# An antibody Fv against the S4 domain of a tyrosine–tRNA ligase

The target is the S4 RNA-binding domain of tyrosine–tRNA ligase from Phytoplasma mali.

Target sequence: ISLLEALVFTKLTNSKNKAKELISNHAIKIFDQIVDDTELILNIKHSLFNKYILLKKGKRFNALIIF

Starting design, numbered sequentially along each chain: VH: QVQLVQSGAEVKKPGASVKVSCKASGYTFTDYPIVWVRQAPGQGLEWMGDLDPEDGEPFYSENFKGRVTMTRDTSTSTVYMELSSLRSEDTAVYYCARLDGQIQAFDHWGQGTLVTVSS VL: DIQMTQSPSSLSASVGDRVTITCQASQDIDWGISWYQQKPGKAPKLLIYYSDKLLDGVPSRFSGSGSGQDYTLTISSLQPEDFATYYCLQLSEDSATFGQGTKLEIK

Backbone model:
């Protein structure tokens, strides 16, 4: 699953275009690391315990992706 | 059980400051922002700002910027809101609430603290 | 800033009635809004998040709908404990705006 698709699926944003804008503005983190790659594909190696990925948008919002 | 317990009611004179506390329990304090919302008598709800308890960084509503200070003490799991230069229109019940970032809503609220500003 | 206009400001209804409260945003909201119930002397209580998701423990007679700028809270069969003031909330990364409230009274 792409990072863009994940951001829409988890309801951190409502479109892939807004997702690109958020990533470009450094508003998106995986676990605490700013992500600036709009082409990133998420897989289990990005996960903790081979189980989940924590996405953050700004200081207020976050989502878990569970494999 | 998630709980937010606030300090007791305050009576202040115009020009003074008030500091309201909000003690959190039943969850990992640093994982959820705390917001402050006030309600004047007979009026609606007004957001004042957020505090991120992990790094202590506040984010204030423009309506209160310059008069409000939000801080926290991680050792006691407590957030504080201080409002300065009080006026009679600052008479209100002040609530703290927990922001759950996954559901994007204020899921738990303190009981409220009445602050009365009168001459 | 996004403004939230709530209507009606007050509403009288009888037990068993179906009631509808609306909230209109001044611009499109990403993933919708939340709804809160407040009884006199009490803190607000979350009912609905993401416009239409009921919080666990909230009675199924409450429902939410809407998208974009127009949102609705519905109580399908009003109960005595539902008489309260209801608020919608939009929550963005840098703001939070409540509607003005709708006071629901028993007829």
């Amino acid at each position: 699953i792409s990072l863009l698709e994940a951001l829409v699926f988890t309801k951190l944003t409502n479109s892939k275009n807004k997702a690109k804008e958020l990533i470009s503005n450094h508003a998106i983190k995986i676990f605490d690391q700013i992500v600036d790659d709009t082409e990133l594909i998420l897989n289990i190696k990005h996960s903790l315990f081979n189980k989940y990925i924590l996405l953050k948008k700004g200081k207020r919002f976050n989502a878990l992706i569970i494999f | 059980q998630v709980q937010l317990v606030q300090s007791g009611a305050e009576v202040k004179k115009p020009g003074a400051s008030v500091k309201v506390s909000c003690k959190a329990s039943g969850y990992t304090f640093t994982d959820y922002p705390i917001v402050w919302v006030r309600q004047a008598p007979g009026q609606g709800l007004e957001w004042m700002g957020d505090l991120d308890p992990e790094d202590g960084e506040p984010f204030y509503s423009e309506n209160f910027k310059g008069r409000v200070t939000m801080t926290r003490d991680t050792s006691t799991s407590t957030v504080y809101m201080e409002l300065s230069s009080l006026r009679s229109e600052d008479t209100a019940v002040y609530y703290c609430a927990r922001l759950d970032g996954q559901i994007q809503a204020f899921d738990h609220w303190g009981q409220g603290t009445l602050v009365t500003v009168s001459s | 800033d996004i403004q939230m206009t709530q209507s009606p400001s007050s509403l009288s209804a009888s037990v068993g009635d179906r009631v509808t409260i609306t909230c209109q945003a001044s611009q499109d909201i990403d993933w919708g809004i939340s709804w809160y119930q407040q009884k006199p002397g009490k803190a607000p209580k979350l009912l609905i998040y993401y416009s239409d998701k009921l919080l666990d423990g909230v009675p199924s007679r409450f429902s939410g709908s809407g998208s974009g700028q127009d949102y609705t809270l519905t109580i399908s069969s009003l109960q005595p404990e539902d008489f309260a003031t209801y608020y919608c909330l939009q929550l963005s990364e840098d703001s939070a705006t409540f509607g003005q409230g709708t006071k629901l009274e028993i007829k």

All structures and outcomes here are computed, and none has been confirmed by experiment.

## Around the target's K59, R60 and N62

Heavy-chain D55 forms a salt bridge with target K59, and heavy-chain G101 makes a backbone-to-backbone hydrogen bond with target N62. Suppose D55E+G101N were present. Would the antibody bind less well?

Yes, it is predicted to be far poorer, and the model cannot place it reliably. D55E keeps the charge but lengthens its reach, while G101N adds a side chain where two backbones meet. Either could be responsible. The starting sequence remains the working design.

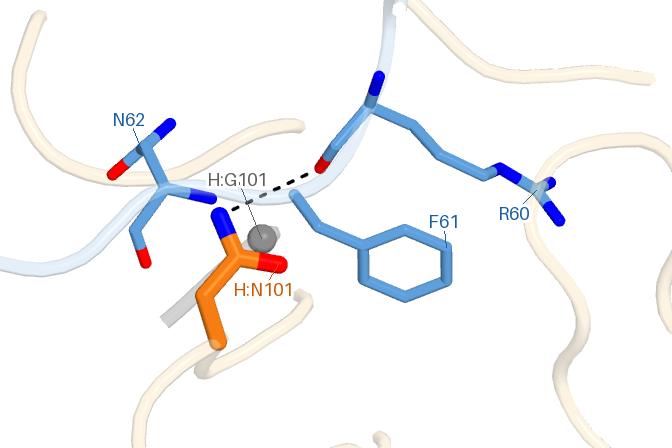
Heavy-chain G101N with target R60, F61 and N62; in close-ups the old side chain is gray, the new one orange and the target's residues blue. These views use one predicted model apiece and draw its polar contacts as dashes; the description keeps to bonds found in a majority of the models.

Heavy-chain E57 pairs with target K59, heavy-chain L99 rests against target R60, and the backbone of light-chain S92 hydrogen-bonds to R60. Is heavy-chain E57T+L99Y with light-chain S92I favourable or unfavourable for binding?

Strongly unfavourable, by prediction, so it is dropped. No dependable pose emerges. Losing a negative charge and putting larger residues around R60 are both plausible causes.

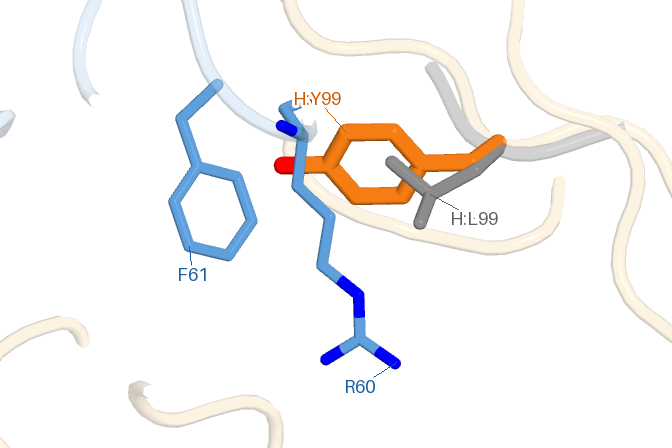
Heavy-chain L99Y, laid onto the earlier design's pose, with target R60 and F61.

Heavy-chain F106, in CDR-H3, has no lasting contact with the target. Can I order F106L without worrying about losing binding?

Yes, binding is expected to hold steady. L106 also stays clear of the target, although heavy-chain L99 now reaches target F61. One hydrophobic residue apparently substitutes for another here. With no clear gain, the working design keeps F106.

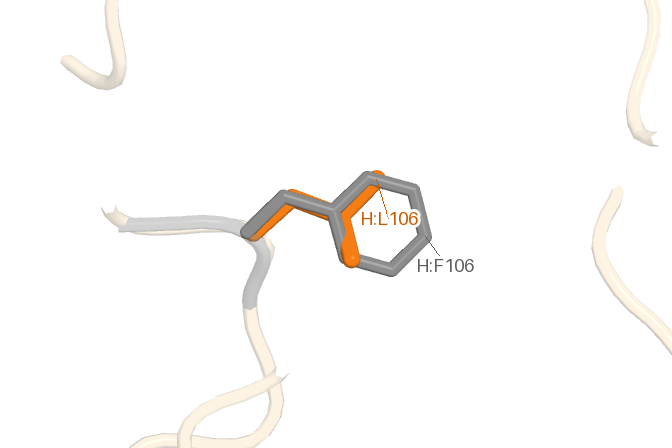
Heavy-chain F106L, with no target residue close enough to be drawn.

Suppose heavy-chain G101, the backbone partner of target N62, underwent the single mutation G101E. Would binding suffer?

Yes, the predicted loss is large, and glycine stays. The variant has no trustworthy pose. As in the first step, a side chain at 101 accompanies a steep drop, suggesting that the backbone pairing needs glycine's small size or flexibility.

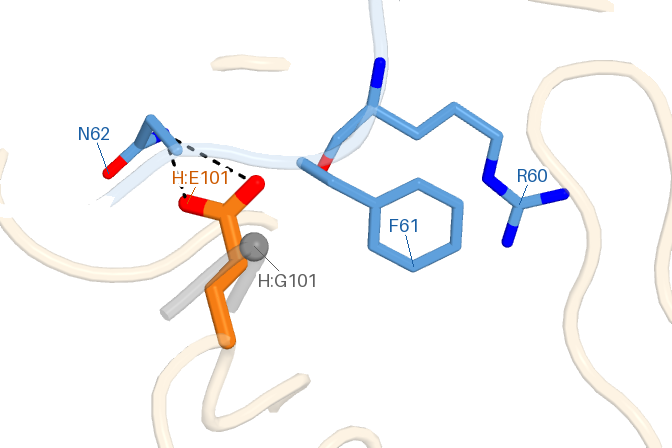
Heavy-chain G101E with target R60, F61 and N62.

## Against the target's K11, R60 and F61

In the light chain, Y50 lies against target K11, L91 against target R60 and F61, and S92 bonds to R60 through its backbone. Is Y50R+L91N+S92V favourable or unfavourable?

It is computed to be very unfavourable and is set aside. The complex is too uncertain to read. Arginine could repel K11, asparagine gives up a hydrophobic contact, and branched valine might distort the backbone, but this step cannot separate those effects.

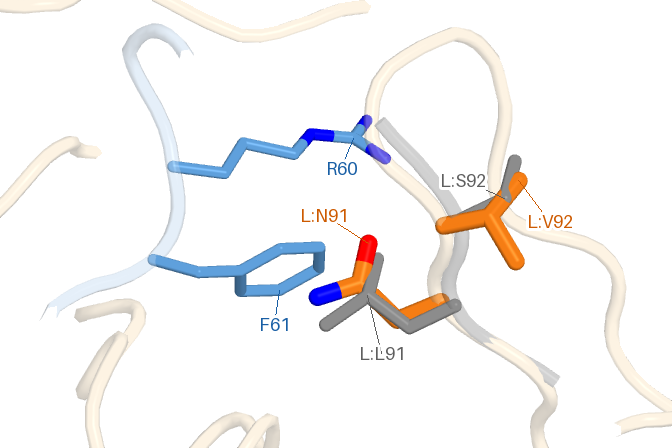
Light-chain L91N+S92V, laid onto the earlier design's pose, with target R60 and F61.

Heavy-chain E57 bridges to target K59, and heavy-chain Q104 hydrogen-bonds to the backbone of target K11 while touching target F61. Light-chain L91 contacts R60 and F61. Can I safely order heavy-chain E57R+Q104R with light-chain L91I?

No, predicted binding falls sharply, and the working design is unchanged. No convincing pose is found. Two new arginines facing a surface rich in positive charge are likely suspects, though the altered shape at 91 may also matter.

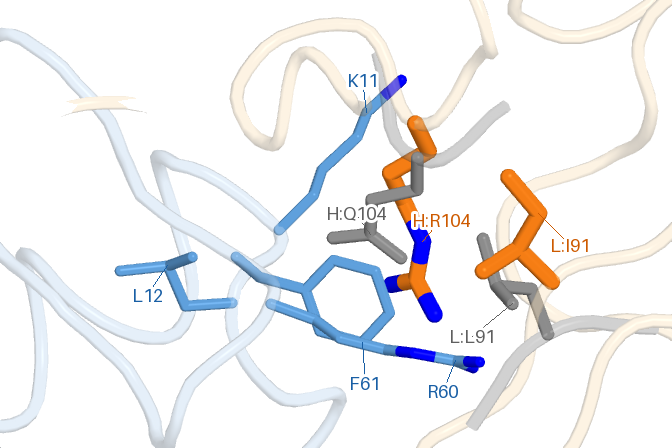
Heavy-chain Q104R and light-chain L91I with target K11, L12, R60 and F61.

Light-chain Y50 touches target K11, and the backbone of light-chain S92 bonds to target R60. Suppose Y50S+S92A were present. Would this make a poorer binder?

Yes, a poorer one in the prediction, so both mutations are discarded. The placement is again uncertain. Alanine can make the same backbone bond, but serine's hydroxyl may help shape the loop; shrinking residue 50 could also be the cause.

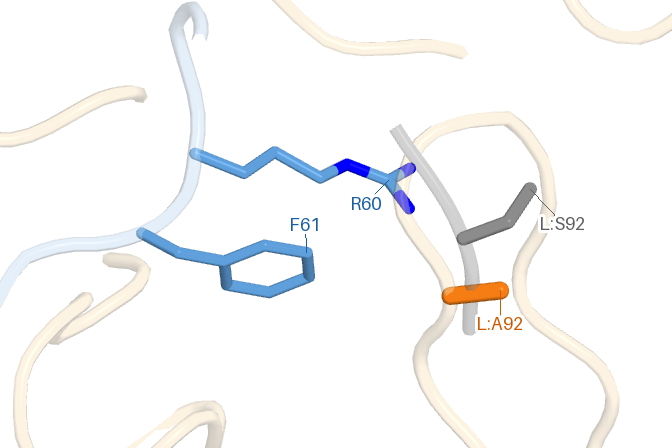
Light-chain S92A with target R60 and F61.

## The loops facing the target's N62 and K11

Heavy-chain D52 forms a salt bridge with target K59. Heavy-chain G101 and Q102 both hydrogen-bond to target N62, and Q102 also packs against it. Is D52N+G101A+Q102W favourable or unfavourable?

Heavily unfavourable, as modelled, and it goes no further. No reliable complex forms. The variant removes a charge, replaces the glycine and swaps an amide for a bulky ring, so blame cannot be assigned to one mutation.

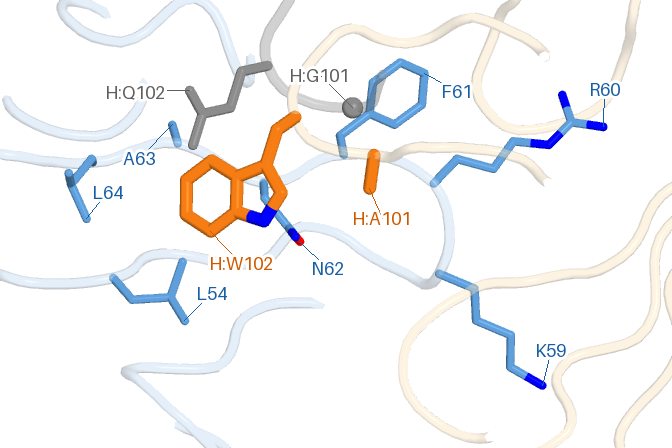
Heavy-chain G101A+Q102W with target L54, K59, R60, F61, N62, A63 and L64.

In CDR-L2, light-chain Y50 leans on target K11, while light-chain S51 makes no regular contact. Can I order Y50Q+S51A without risking binding?

Yes, binding is predicted to improve, and this becomes the working design. Q50 only grazes K11, and A51 stays off the target. Light-chain D30 gains packing against target T13 and a salt bridge with target K57, while light-chain W31 loses its hold on T13. The benefit may come from CDR-L1 settling differently, though neither mutation is tested alone.

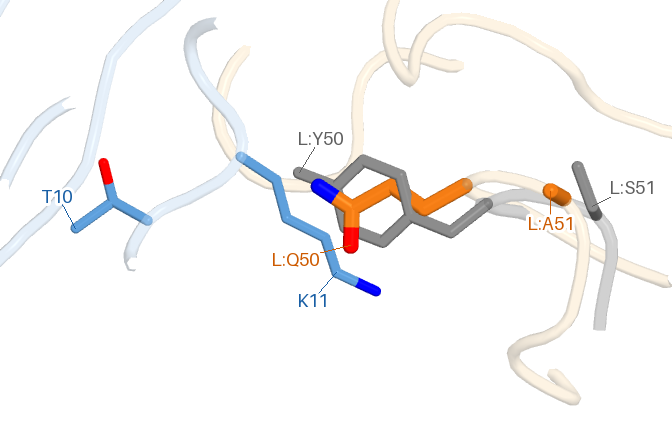
Light-chain Y50Q+S51A with target T10 and K11.

Heavy-chain Q102 packs against target N62 and hydrogen-bonds to it. Suppose Q102D were present. Would the antibody become a weaker binder?

Yes, it is expected to be much weaker, so glutamine stays. The pose is unresolved. Aspartate is shorter and its side chain cannot donate a hydrogen bond, so it may fail to engage N62.

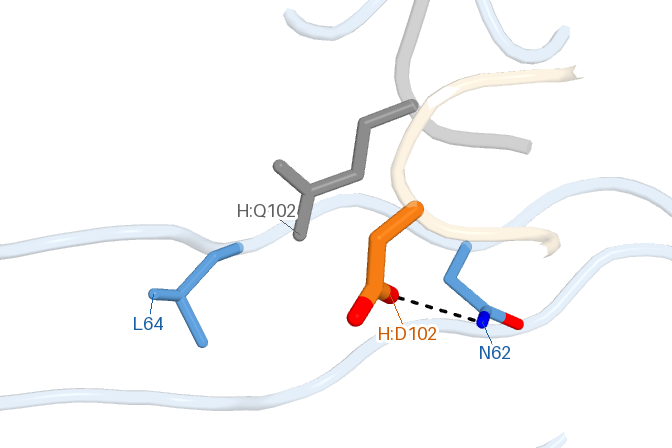
Heavy-chain Q102D with target N62 and L64.

In the working design, light-chain W31 packs against target K11. Is W31E favourable or unfavourable?

Unfavourable, according to the prediction, and it is not kept. E31 scarcely meets K11 despite their opposite charges. Light-chain D30 loses its T13 packing, its bond to the target N14 backbone and its K57 salt bridge. New contacts from D30 to N14 and from heavy-chain E57 to target K59 do not compensate. A broad ring probably suits this spot better than a charge.

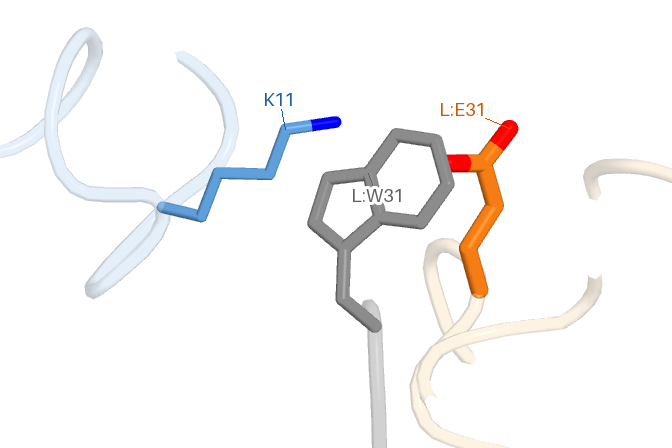
Light-chain W31E with target K11, the old binder laid onto the new pose.

Can I order Q102N, which keeps the amide of heavy-chain Q102, the partner of target N62, without losing binding?

No, computed binding drops steeply, and Q102 is retained. There is no credible pose to inspect. Asparagine and aspartate are both one carbon shorter than glutamine, so their shared result points to reach rather than charge alone.

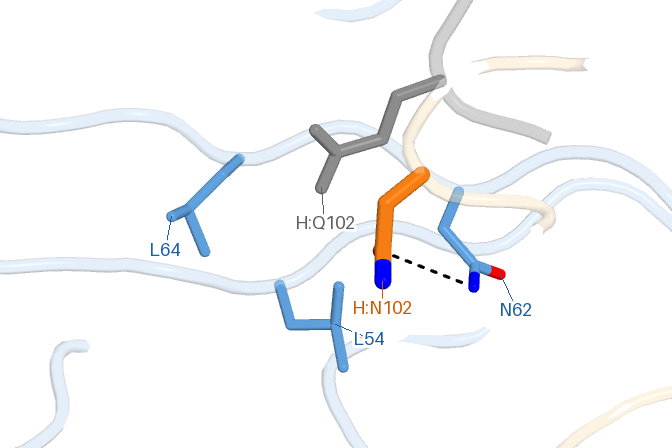
Heavy-chain Q102N with target L54, N62 and L64.

Light-chain W31 rests on target K11, while light-chain I33 and heavy-chain F106 have no steady target contact. Suppose heavy-chain F106L and light-chain W31Y+I33F were present. Would binding be poorer?

No, it is predicted to be better, and all three mutations join the working design. Y31 packs against target K11, T13 and N14, while F33 and L106 remain off the target. Light-chain D30 gains a salt bridge with target K18, and light-chain L91 loses its R60 contact. F106L looked neutral earlier, which hints at the light-chain pair. Tyrosine may fit this target loop better, but F33 could contribute indirectly.

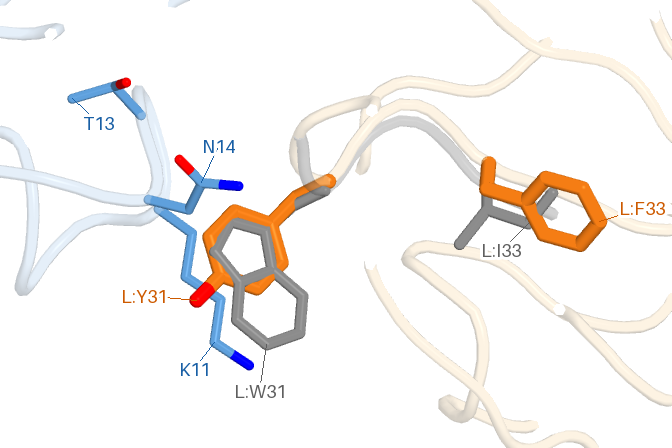
Light-chain W31Y+I33F with target K11, T13 and N14.

## The light chain near the target's K57

Light-chain E93, in CDR-L3, now only brushes target L22, K57, R60 and F61. Is E93M favourable or unfavourable?

Favourable in the prediction, and it enters the working design. M93 packs against target L22, A27 and K57. Its flexible, nonpolar side chain probably suits the patch formed by leucine, alanine and the hydrocarbon stem of lysine better than a carboxylate does.

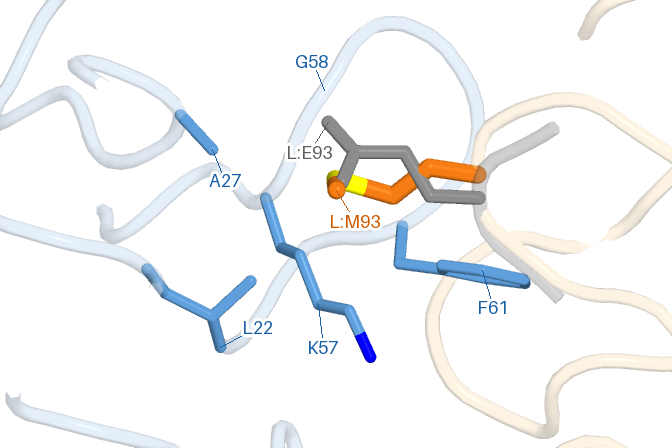
Light-chain E93M with target L22, A27, K57, G58 and F61.

Light-chain D30 hydrogen-bonds to target T13 and N14 and forms salt bridges with target K18 and K57. Light-chain Y31 covers target K11, T13 and N14. Can I order D30E+Y31R without worry?

No, binding is expected to drop, so the working design stands. E30 keeps most of those contacts but loses the K18 bridge. R31 packs only against K11, bringing like charges together. Both changes may cost something, and position 31 again does worse in a variant lacking its ring.

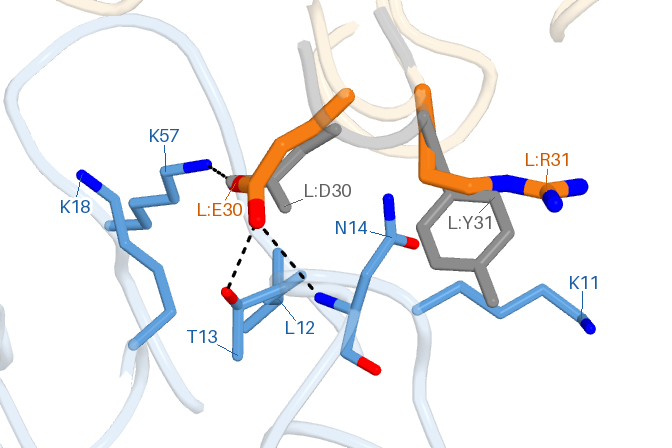
Light-chain D30E+Y31R with target K11, L12, T13, N14, K18 and K57.

## The whole interface

The best design carries heavy-chain F106L and light-chain W31Y+I33F+Y50Q+S51A+E93M. It is predicted to bind far better than the start, with a confidently modelled interface.

Final design: VH: QVQLVQSGAEVKKPGASVKVSCKASGYTFTDYPIVWVRQAPGQGLEWMGDLDPEDGEPFYSENFKGRVTMTRDTSTSTVYMELSSLRSEDTAVYYCARLDGQIQALDHWGQGTLVTVSS VL: DIQMTQSPSSLSASVGDRVTITCQASQDIDYGFSWYQQKPGKAPKLLIYQADKLLDGVPSRFSGSGSGQDYTLTISSLQPEDFATYYCLQLSMDSATFGQGTKLEIK

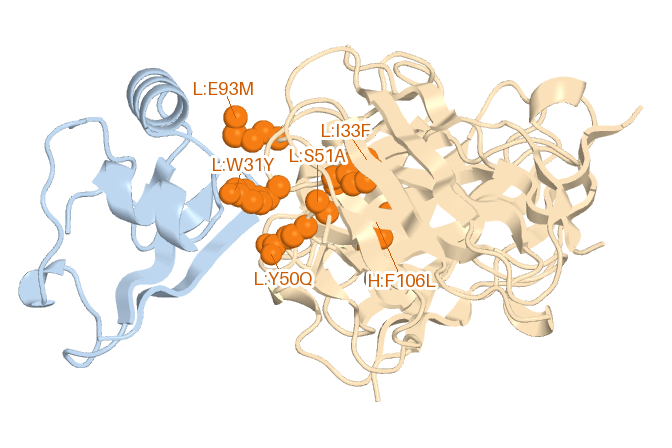
The final complex, with the target pale blue, the binder pale orange and side chains that differ from the start as orange spheres.

What does this target want from a binder? The predictions favour acidic residues around its positive charges: heavy-chain D50 at target R60, heavy-chain D52, D55 and E57 at target K59, and light-chain D28 and D30 at target K18, with D30 also reaching K57. Single mutations give the clearest support for glycine at heavy-chain 101 and glutamine at 102, both facing target N62, for an aromatic ring at light-chain 31 over target K11, and for methionine at light-chain 93 against target L22 and A27.

Heavy-chain L99 and Q104 and light-chain L91 and S92 hold target R60 and F61. They are worth preserving, although they were changed only in combinations. The predictions argue against a side chain at heavy-chain 101, a shorter one at 102 and, less certainly, new arginines near the target's lysines. Even an acid is no automatic gain where the target offers a surface for packing.